A binder for this site on the probable U6 snRNA-associated Sm-like protein LSm3 faced a mixed chemical problem. It met a strand edge with backbone groups available for hydrogen bonding, a neighbouring spread of hydrophobic side chains, and a rim bearing several arginines. None of the binders described here was made or assayed, and all structures and binding effects are computed predictions.

The target sequence was: MDKREEGTVEEPLDLIRLSLDERIFVKMRQDRELRGKLHAYDQHLNMILSDVEETIKVVEKDEETDEEIIRNIKRNIKMLFVRGDGVILISPPLRTS

The starting minibinder, 83 residues long, was: QTIIAILKREADKLLKKKGVSSVRLKLKAGGVEISIKIELEKEGDSDSYSPGLAVIEDKDEEDEKKFLANFNGDAEVIEEELQ

Backbone model:
């Protein structure tokens, strides 16, 4: 019997390890999303990303019409340290081959 | 101690101190010195900072390259300046 079956749930770290040097999507708290190249991570999901595109959704409400307006604020960050305790979701890279 | 452990520790320190949002570090790793700045990200338009993020700023492109090349090795803080 092999040591581990493919159907056995592995830790999220196994999926992240496969994403080294690839662009990943990270969902953070407070409607913050990151897309960047994963350079490093640790067992607590602290990460270093490069060439990061940060998108923050800000909801504004028009007092007169009561309509909600969603604004997406995007910023490019050359190098970003991400604390693991702020991460909600990490999505693996999109295959292109 | 790895660079990522140092960064976490420094970000934790910044989160605990009022009036301080960045730190400039000089690290020694792999026989080279690396200068970086860690700056917390503000939480919306408040005075609060996001505990999950810190921007790493380097002084030039060579510092960034040295940082990335030595990321997985042991590093030591040789200079620290809070701002």
């Amino acid at each position: 019997m092999d040591k581990r079956e493919e159907g056995t749930v592995e830790e999220p770290l196994d999926l992240i390890r496969l994403s080294l040097d690839e662009r990943i999507f990270v969902k953070m708290r407070q409607d913050r999303e990151l897309r960047g190249k994963l350079h490093a991570y640790d067992q607590h999901l602290n990460m270093i990303l490069s060439d990061v595109e940060e998108t923050i959704k800000v909801v504004e409400k028009d007092e007169e019409t009561d309509e909600e307006i969603i604004r997406n604020i995007k910023r490019n960050i050359k190098m970003l340290f991400v604390r693991g305790d702020g991460v909600i979701l990490i999505s693996p890279p999109l295959r292109t081959s | 101690q790895t660079i990522i452990a140092i960064l976490k520790r420094e970000a934790d320190k910044l989160l605990k101190k009022k009036g301080v949002s960045s730190v400039r570090l000089k690290l020694k790793a792999g026989g080279v010195e690396i200068s970086i700045k860690i700056e917390l990200e503000k939480e919306g338009d408040s005075d609060s900072y996001s505990p999950g993020l810190a921007v790493i700023e380097d002084k030039d492109e060579e510092d960034e390259k040295k940082f990335l090349a030595n990321f997985n090795g042991d590093a030591e803080v040789i200079e620290e300046e809070l701002q």

The binder's third strand paired with the target's backbone at Met79 and Phe81, while its first and second helices covered the adjoining surface. Each variant was built on the running best, initially this starting design, and compared with it. Residues below belong to the binder unless assigned to the target.

For the p.Glu41Leu variant, the interface was predicted to bind better. In this loop, glutamate had formed a salt bridge with target Arg75 but also sat near the negative charge of target Glu54. Leucine instead lay against target Arg75 and Ile77. Nearby, the Lys42 backbone gained a hydrogen bond to target Arg75, and Glu43 paired with target Arg32. Less repulsion and more nonpolar contact probably outweighed the lost bridge and some losses elsewhere. This variant became the running best.

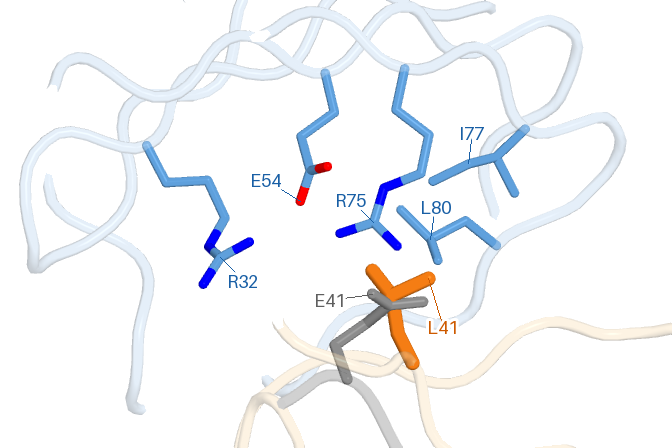
Position 41 in p.Glu41Leu, with the old side chain gray, the new one orange, and target residues including Glu54, Arg75 and Ile77 blue. Each close-up shows one of several predicted models, with close polar atoms joined by dashes; the text goes by what most predictions agree on, which may be fewer bonds.

Introducing p.Phe71Gly was expected to leave binding about intact. The phenylalanine, in the loop after the second helix, had rested on target His39 and Ala40, which glycine hardly reached, while Glu64 gained contact with target Met79. The ring apparently contributed little, a reminder that a visible contact need not be an important one. The mutation was not kept.

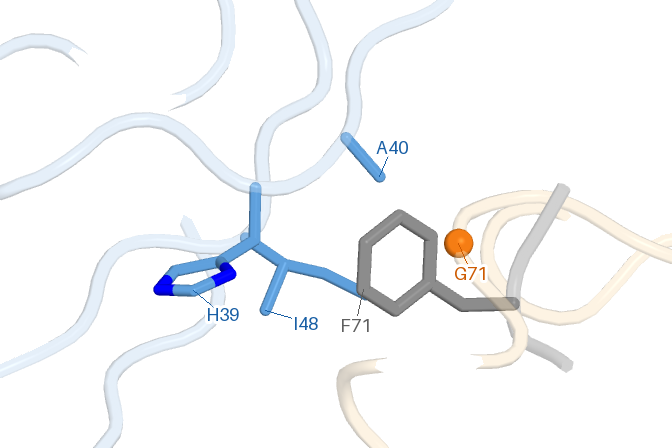
The p.Phe71Gly site beside target His39, Ala40 and Ile48.

Placing p.Ala54Gly in the binder lowered its predicted affinity. This third-strand position kept its backbone hydrogen bond with target Phe81, but Lys8 left that ring, Leu41 left target Ile77, and Lys42 lost its bond to target Arg75. Glycine allows a backbone much more freedom, so it may have loosened the strand and its surroundings. Alanine stayed.

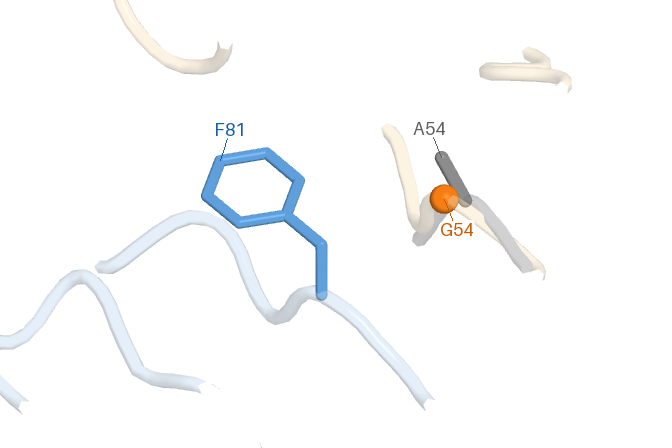
The p.Ala54Gly site opposite target Phe81.

Following p.Ile56Ser, the binder was modelled to hold the target less tightly. Further along the third strand, isoleucine had hydrogen-bonded backbone to backbone with target Met79 and pressed against target Met79 and Phe81. Serine made no lasting contact, and the backbone pairing slipped to Leu53 and Val55. A buried hydrophobic side chain had probably helped fix the strands' alignment, and it was retained.

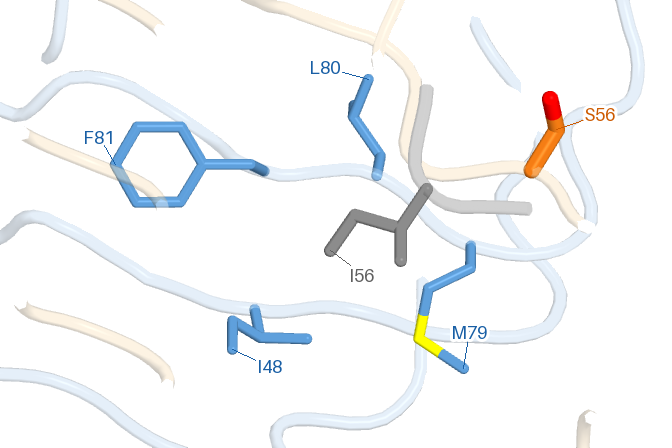
Mutation p.Ile56Ser among target Ile48, Met79, Leu80 and Phe81.

For the p.Ile56Asn variant, computed binding was far worse. Asparagine also failed to sustain isoleucine's contacts with target Met79 and Phe81, and the whole binder shifted, bringing Leu53 onto target Met79 and taking Ile4 off target Ala40 and Ile48. Although near isoleucine in size, asparagine carries an amide that is costly to bury without partners, which likely mattered here. The variant was discarded.

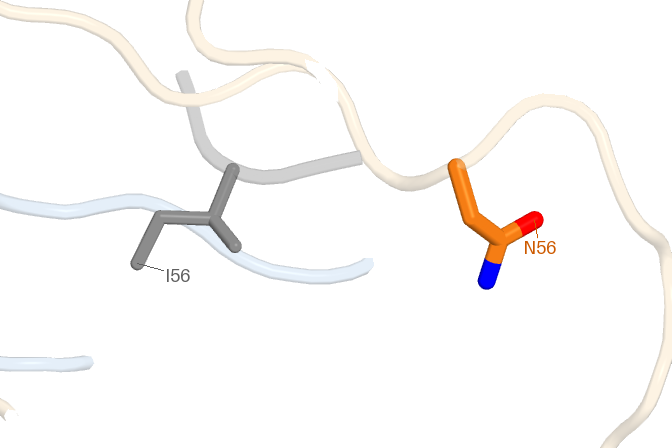
Mutation p.Ile56Asn, with the previous binder superimposed on the variant's pose and no target residue near enough to draw.

Introducing p.Ala11Leu left predicted binding essentially unchanged. Alanine in the first helix had touched target Phe81, whereas leucine reached target Arg83. Phe71 traded target His39 for target Ile48, which Ile4 released, and Glu64 lost its salt bridge to target Lys78. The extra bulk seemed to redistribute contacts without net benefit, so the running best stood.

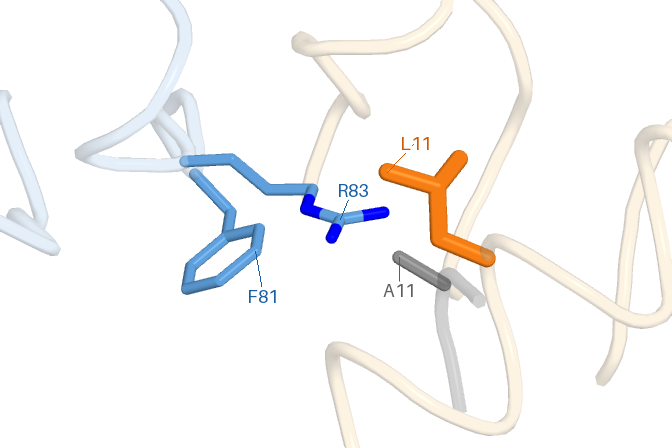
Mutation p.Ala11Leu near target Phe81 and Arg83.

Putting p.Ile4Tyr into the binder sharply reduced its expected affinity. Early in the first helix, isoleucine had nestled among target Ala40, Tyr41, Asp42, Asn46 and Ile48. Tyrosine hydrogen-bonded to target Asp42 and reached target Phe81, but gave up target Ala40, Tyr41 and Ile48, while Leu41 and Lys42 also lost their contacts. The new hydrogen bond apparently could not repay the poorer fit of a large ring. Ile4 remained.

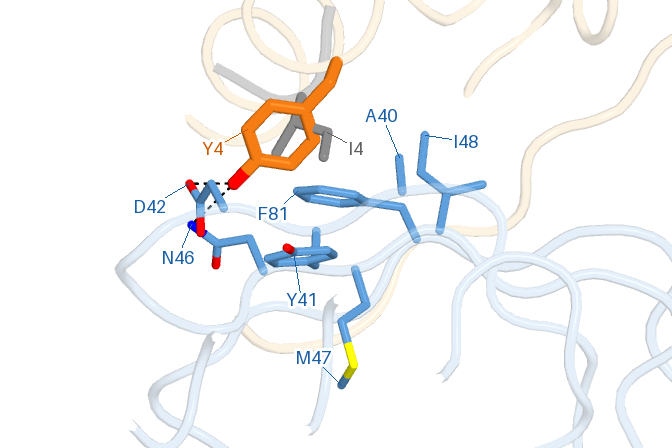
Mutation p.Ile4Tyr with target Ala40, Tyr41, Asp42, Asn46, Ile48 and Phe81.

Following p.Gly52Asp, the binder was predicted to bind more tightly. Glycine, in the loop entering the third strand, had offered only a backbone hydrogen bond with target Arg83. Aspartate preserved it, touched target Met28 and Gly86, and formed a salt bridge with target Arg29. Pro51 also gained a backbone bond to target Arg83, and Leu53 met target Leu34. The side chain plausibly helped by engaging unused surface with a complementary charge. It joined Leu41 in the running best.

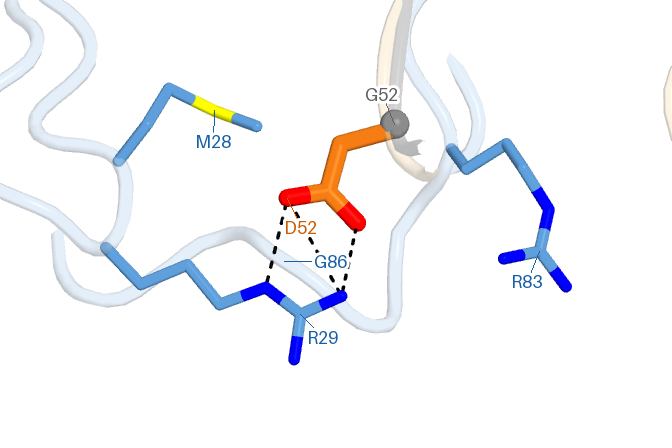
The p.Gly52Asp site with target Met28, Arg29, Arg83 and Gly86.

For the p.Ile56Val variant, the modelled interface bound worse. Valine is just one carbon smaller than isoleucine and is well suited to strands, yet it kept no stable hold on target Met79 or Phe81. The binder moved, parting Ile4 from target Ala40 and Tyr41, and Leu7 from target Ile48. Hydrophobicity without enough reach seemed insufficient, and the mutation was dropped.

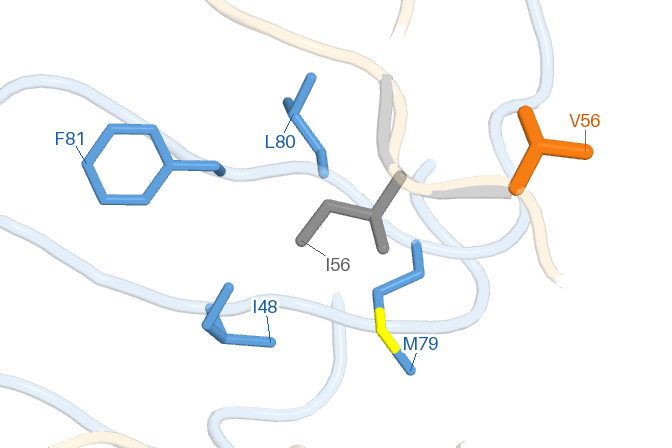
Mutation p.Ile56Val facing target Ile48, Met79, Leu80 and Phe81.

Introducing p.Asp52Val was computed to weaken binding. Valine maintained the contacts with target Met28 and Gly86 and the backbone bond with target Arg83, but could not pair with target Arg29. The contacts recently gained by Pro51 and Leu53 disappeared too. This suggested that engaging target Arg29 was part of aspartate's benefit, beyond simply filling space. Asp52 was retained.

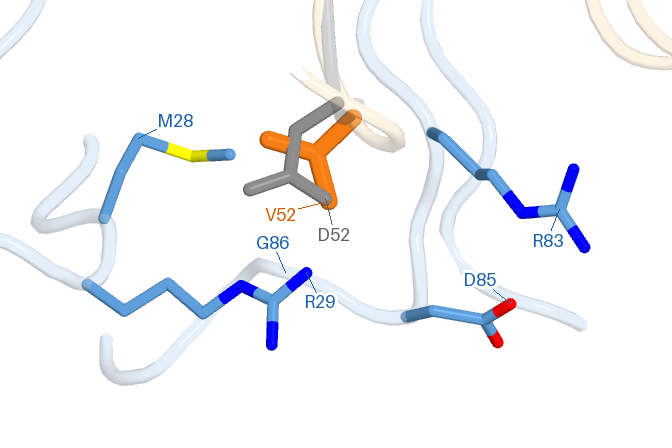
Mutation p.Asp52Val near target Met28, Arg29, Arg83 and Gly86.

Placing p.Asp52Trp in the binder kept its predicted affinity about level. The salt bridge and the Pro51 hydrogen bond were lost, but tryptophan held its own backbone bond and spread across target Met28, Arg29, Gln30, Asp85 and Gly86. Broad packing that included the arginine may have substituted for charge pairing, something the smaller valine could not offer. The running best kept aspartate.

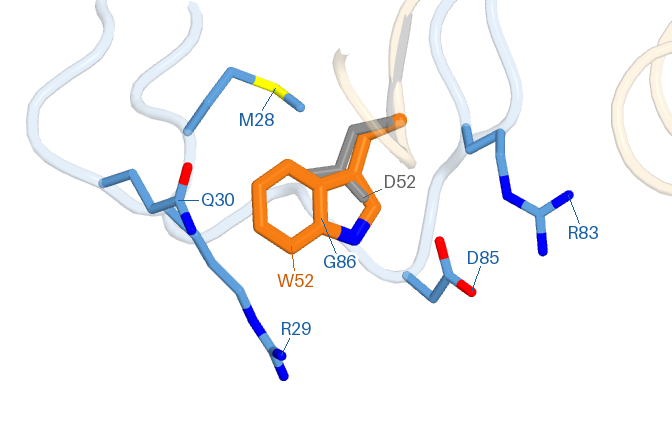
Mutation p.Asp52Trp with target Met28, Arg29, Gln30, Arg83, Asp85 and Gly86.

Following p.Asp58Pro, the binder was expected to grip the target more tightly. Both aspartate and proline, late in the third strand, only grazed target Met79, and nothing changed elsewhere, so the contacts did not explain the gain. Proline might have helped by restricting the local backbone, but that was conjecture. The mutation was carried forward with Leu41 and Asp52.

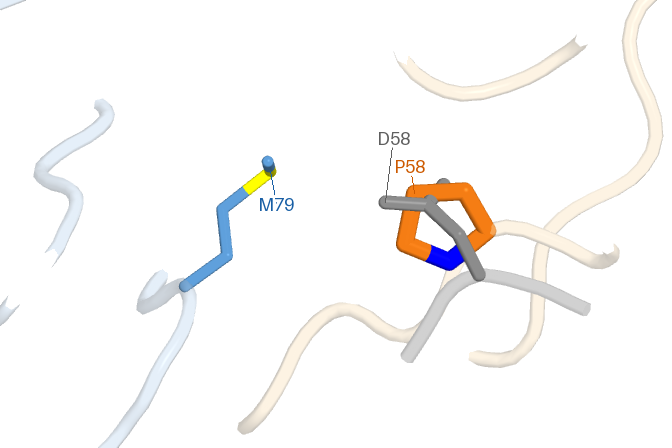
The p.Asp58Pro site near target Met79.

For the p.Leu68Phe variant, predicted binding was much the same. Leucine in the second helix had leaned on target His39 and Met79, and phenylalanine did likewise. This patch seemed to accommodate an aromatic ring without rewarding its added area, so leucine stayed.

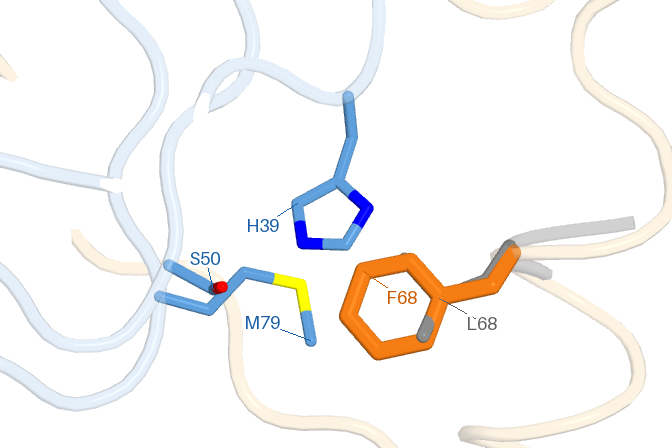
Mutation p.Leu68Phe beside target His39, Ser50 and Met79.

Introducing p.Phe71Val was modelled to preserve binding. Valine matched the ring's contacts with target His39, Ala40 and Ile48, and Asn72 added a hydrogen bond to the backbone of target His39. That bond brought no evident advantage, perhaps because water competes well for polar groups at an interface's edge. The running best was unchanged.

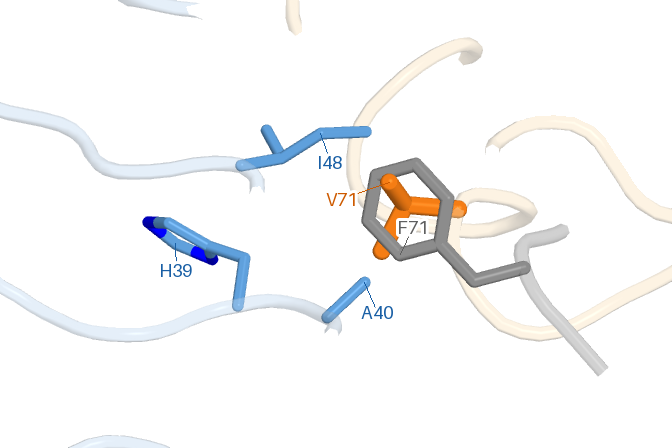
Mutation p.Phe71Val next to target His39, Ala40 and Ile48.

Putting p.Phe71Met into the binder also maintained its computed affinity. Flexible methionine covered target His39, Ala40 and Ile48, as phenylalanine had. Together with the glycine and valine results, this implied that side-chain shape counted for little here. Methionine was not adopted.

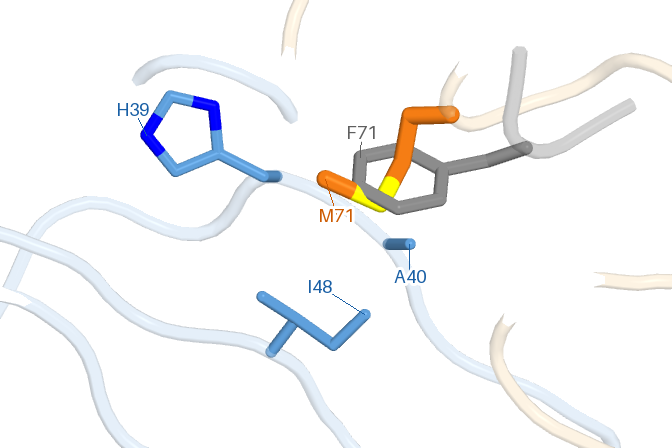
Mutation p.Phe71Met alongside target His39, Ala40 and Ile48.

Following p.Lys8Arg, the binder was predicted to bind less tightly. Lysine in the first helix had lain along target Asn46 and Phe81, close to the positive charge of target Arg83. Arginine stayed near that charge while adding a hydrogen bond to target Asn46 and a salt bridge with target Asp85. However, Ala11 lost target Phe81, and Leu15 and Pro51 lost target Arg83. The broader charged group may have disturbed its neighbours more than its bonds repaid, and lysine was kept.

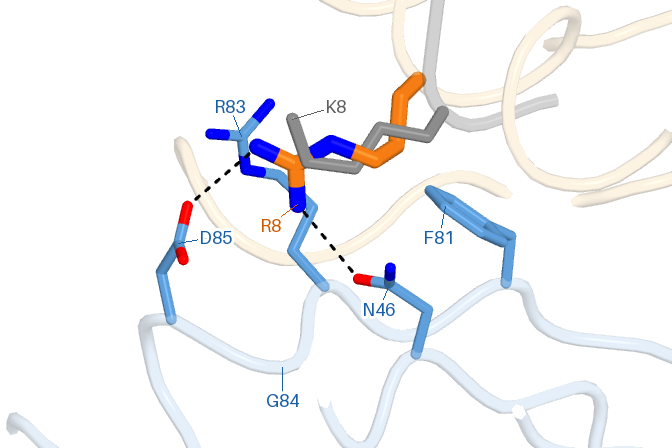
Mutation p.Lys8Arg among target Asn46, Phe81, Arg83 and Asp85.

For the p.Glu64Arg variant, the interface was expected to bind about as well as before. Both side chains extended from the second helix to touch target Met79. Tolerance of a charge reversal suggested that any contribution came from the hydrocarbon stem that both possess. Glutamate remained.

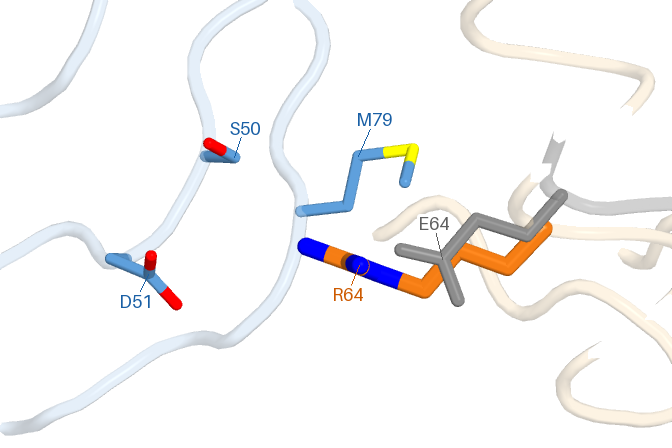
Mutation p.Glu64Arg near target Ser50, Asp51 and Met79.

Introducing p.Ile56Tyr greatly lowered predicted binding. Like isoleucine in the running best, tyrosine contacted target Ile48, Met79, Leu80 and Phe81 and made the backbone hydrogen bond. The losses lay in the helices, where Ala11, Leu15 and Leu68 parted from target Phe81, Arg83 and Met79, respectively, although Lys8 now touched target Arg83. The larger ring probably wedged the surrounding surfaces apart, and the variant was set aside.

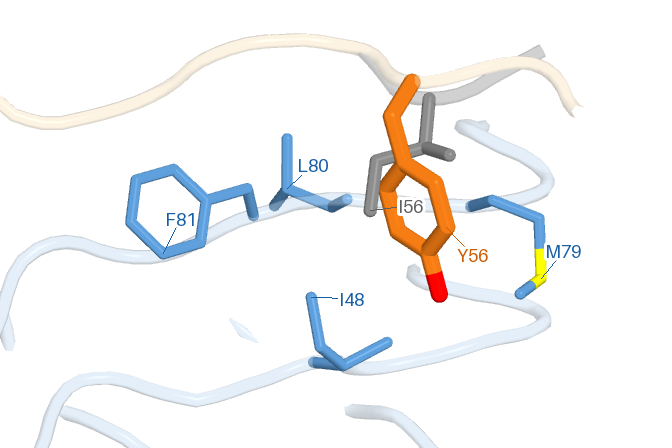
The p.Ile56Tyr site with target Ile48, Met79, Leu80 and Phe81.

The best design overall was p.Glu41Leu + p.Gly52Asp + p.Asp58Pro. Its predicted binding was far better than that of the start, and its interface was modelled with confidence.

Its sequence was: QTIIAILKREADKLLKKKGVSSVRLKLKAGGVEISIKIELLKEGDSDSYSPDLAVIEPKDEEDEKKFLANFNGDAEVIEEELQ

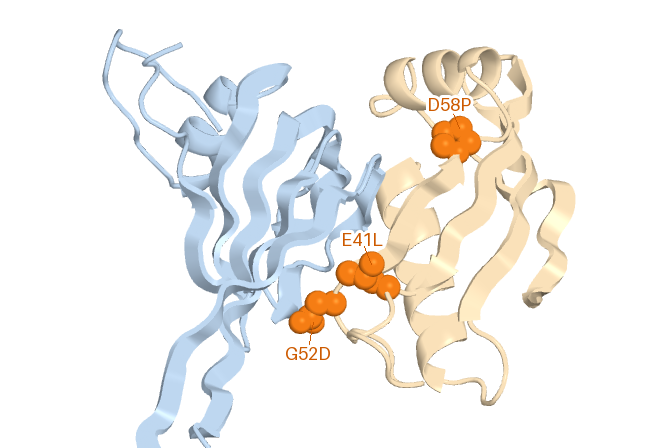
The whole final complex, with the target pale blue, the binder pale orange, and side chains that differ from the start as orange spheres.

Against LSm3, the predictions favored a binder whose backbone at positions 52, 54 and 56 paired with target Arg83, Phe81 and Met79, supported by closely fitted hydrophobic side chains. Isoleucine at 56 outranked every smaller, polar or aromatic replacement tried. Isoleucine also suited position 4 far better than tyrosine, and alanine at 54 and lysine at 8 were preferred to glycine and arginine, respectively.

Around this core, the predictions favored leucine at 41 against target Arg75 and Ile77, a residue at 52 able to engage target Arg29, whether aspartate or tryptophan, and proline at 58, for unclear reasons. Positions 11, 64, 68 and 71 tolerated the changes tried without benefiting. The models argued against an acid beside target Glu54, glycine within the pairing strand, and bulkier residues that added polar bonds at the expense of surrounding packing.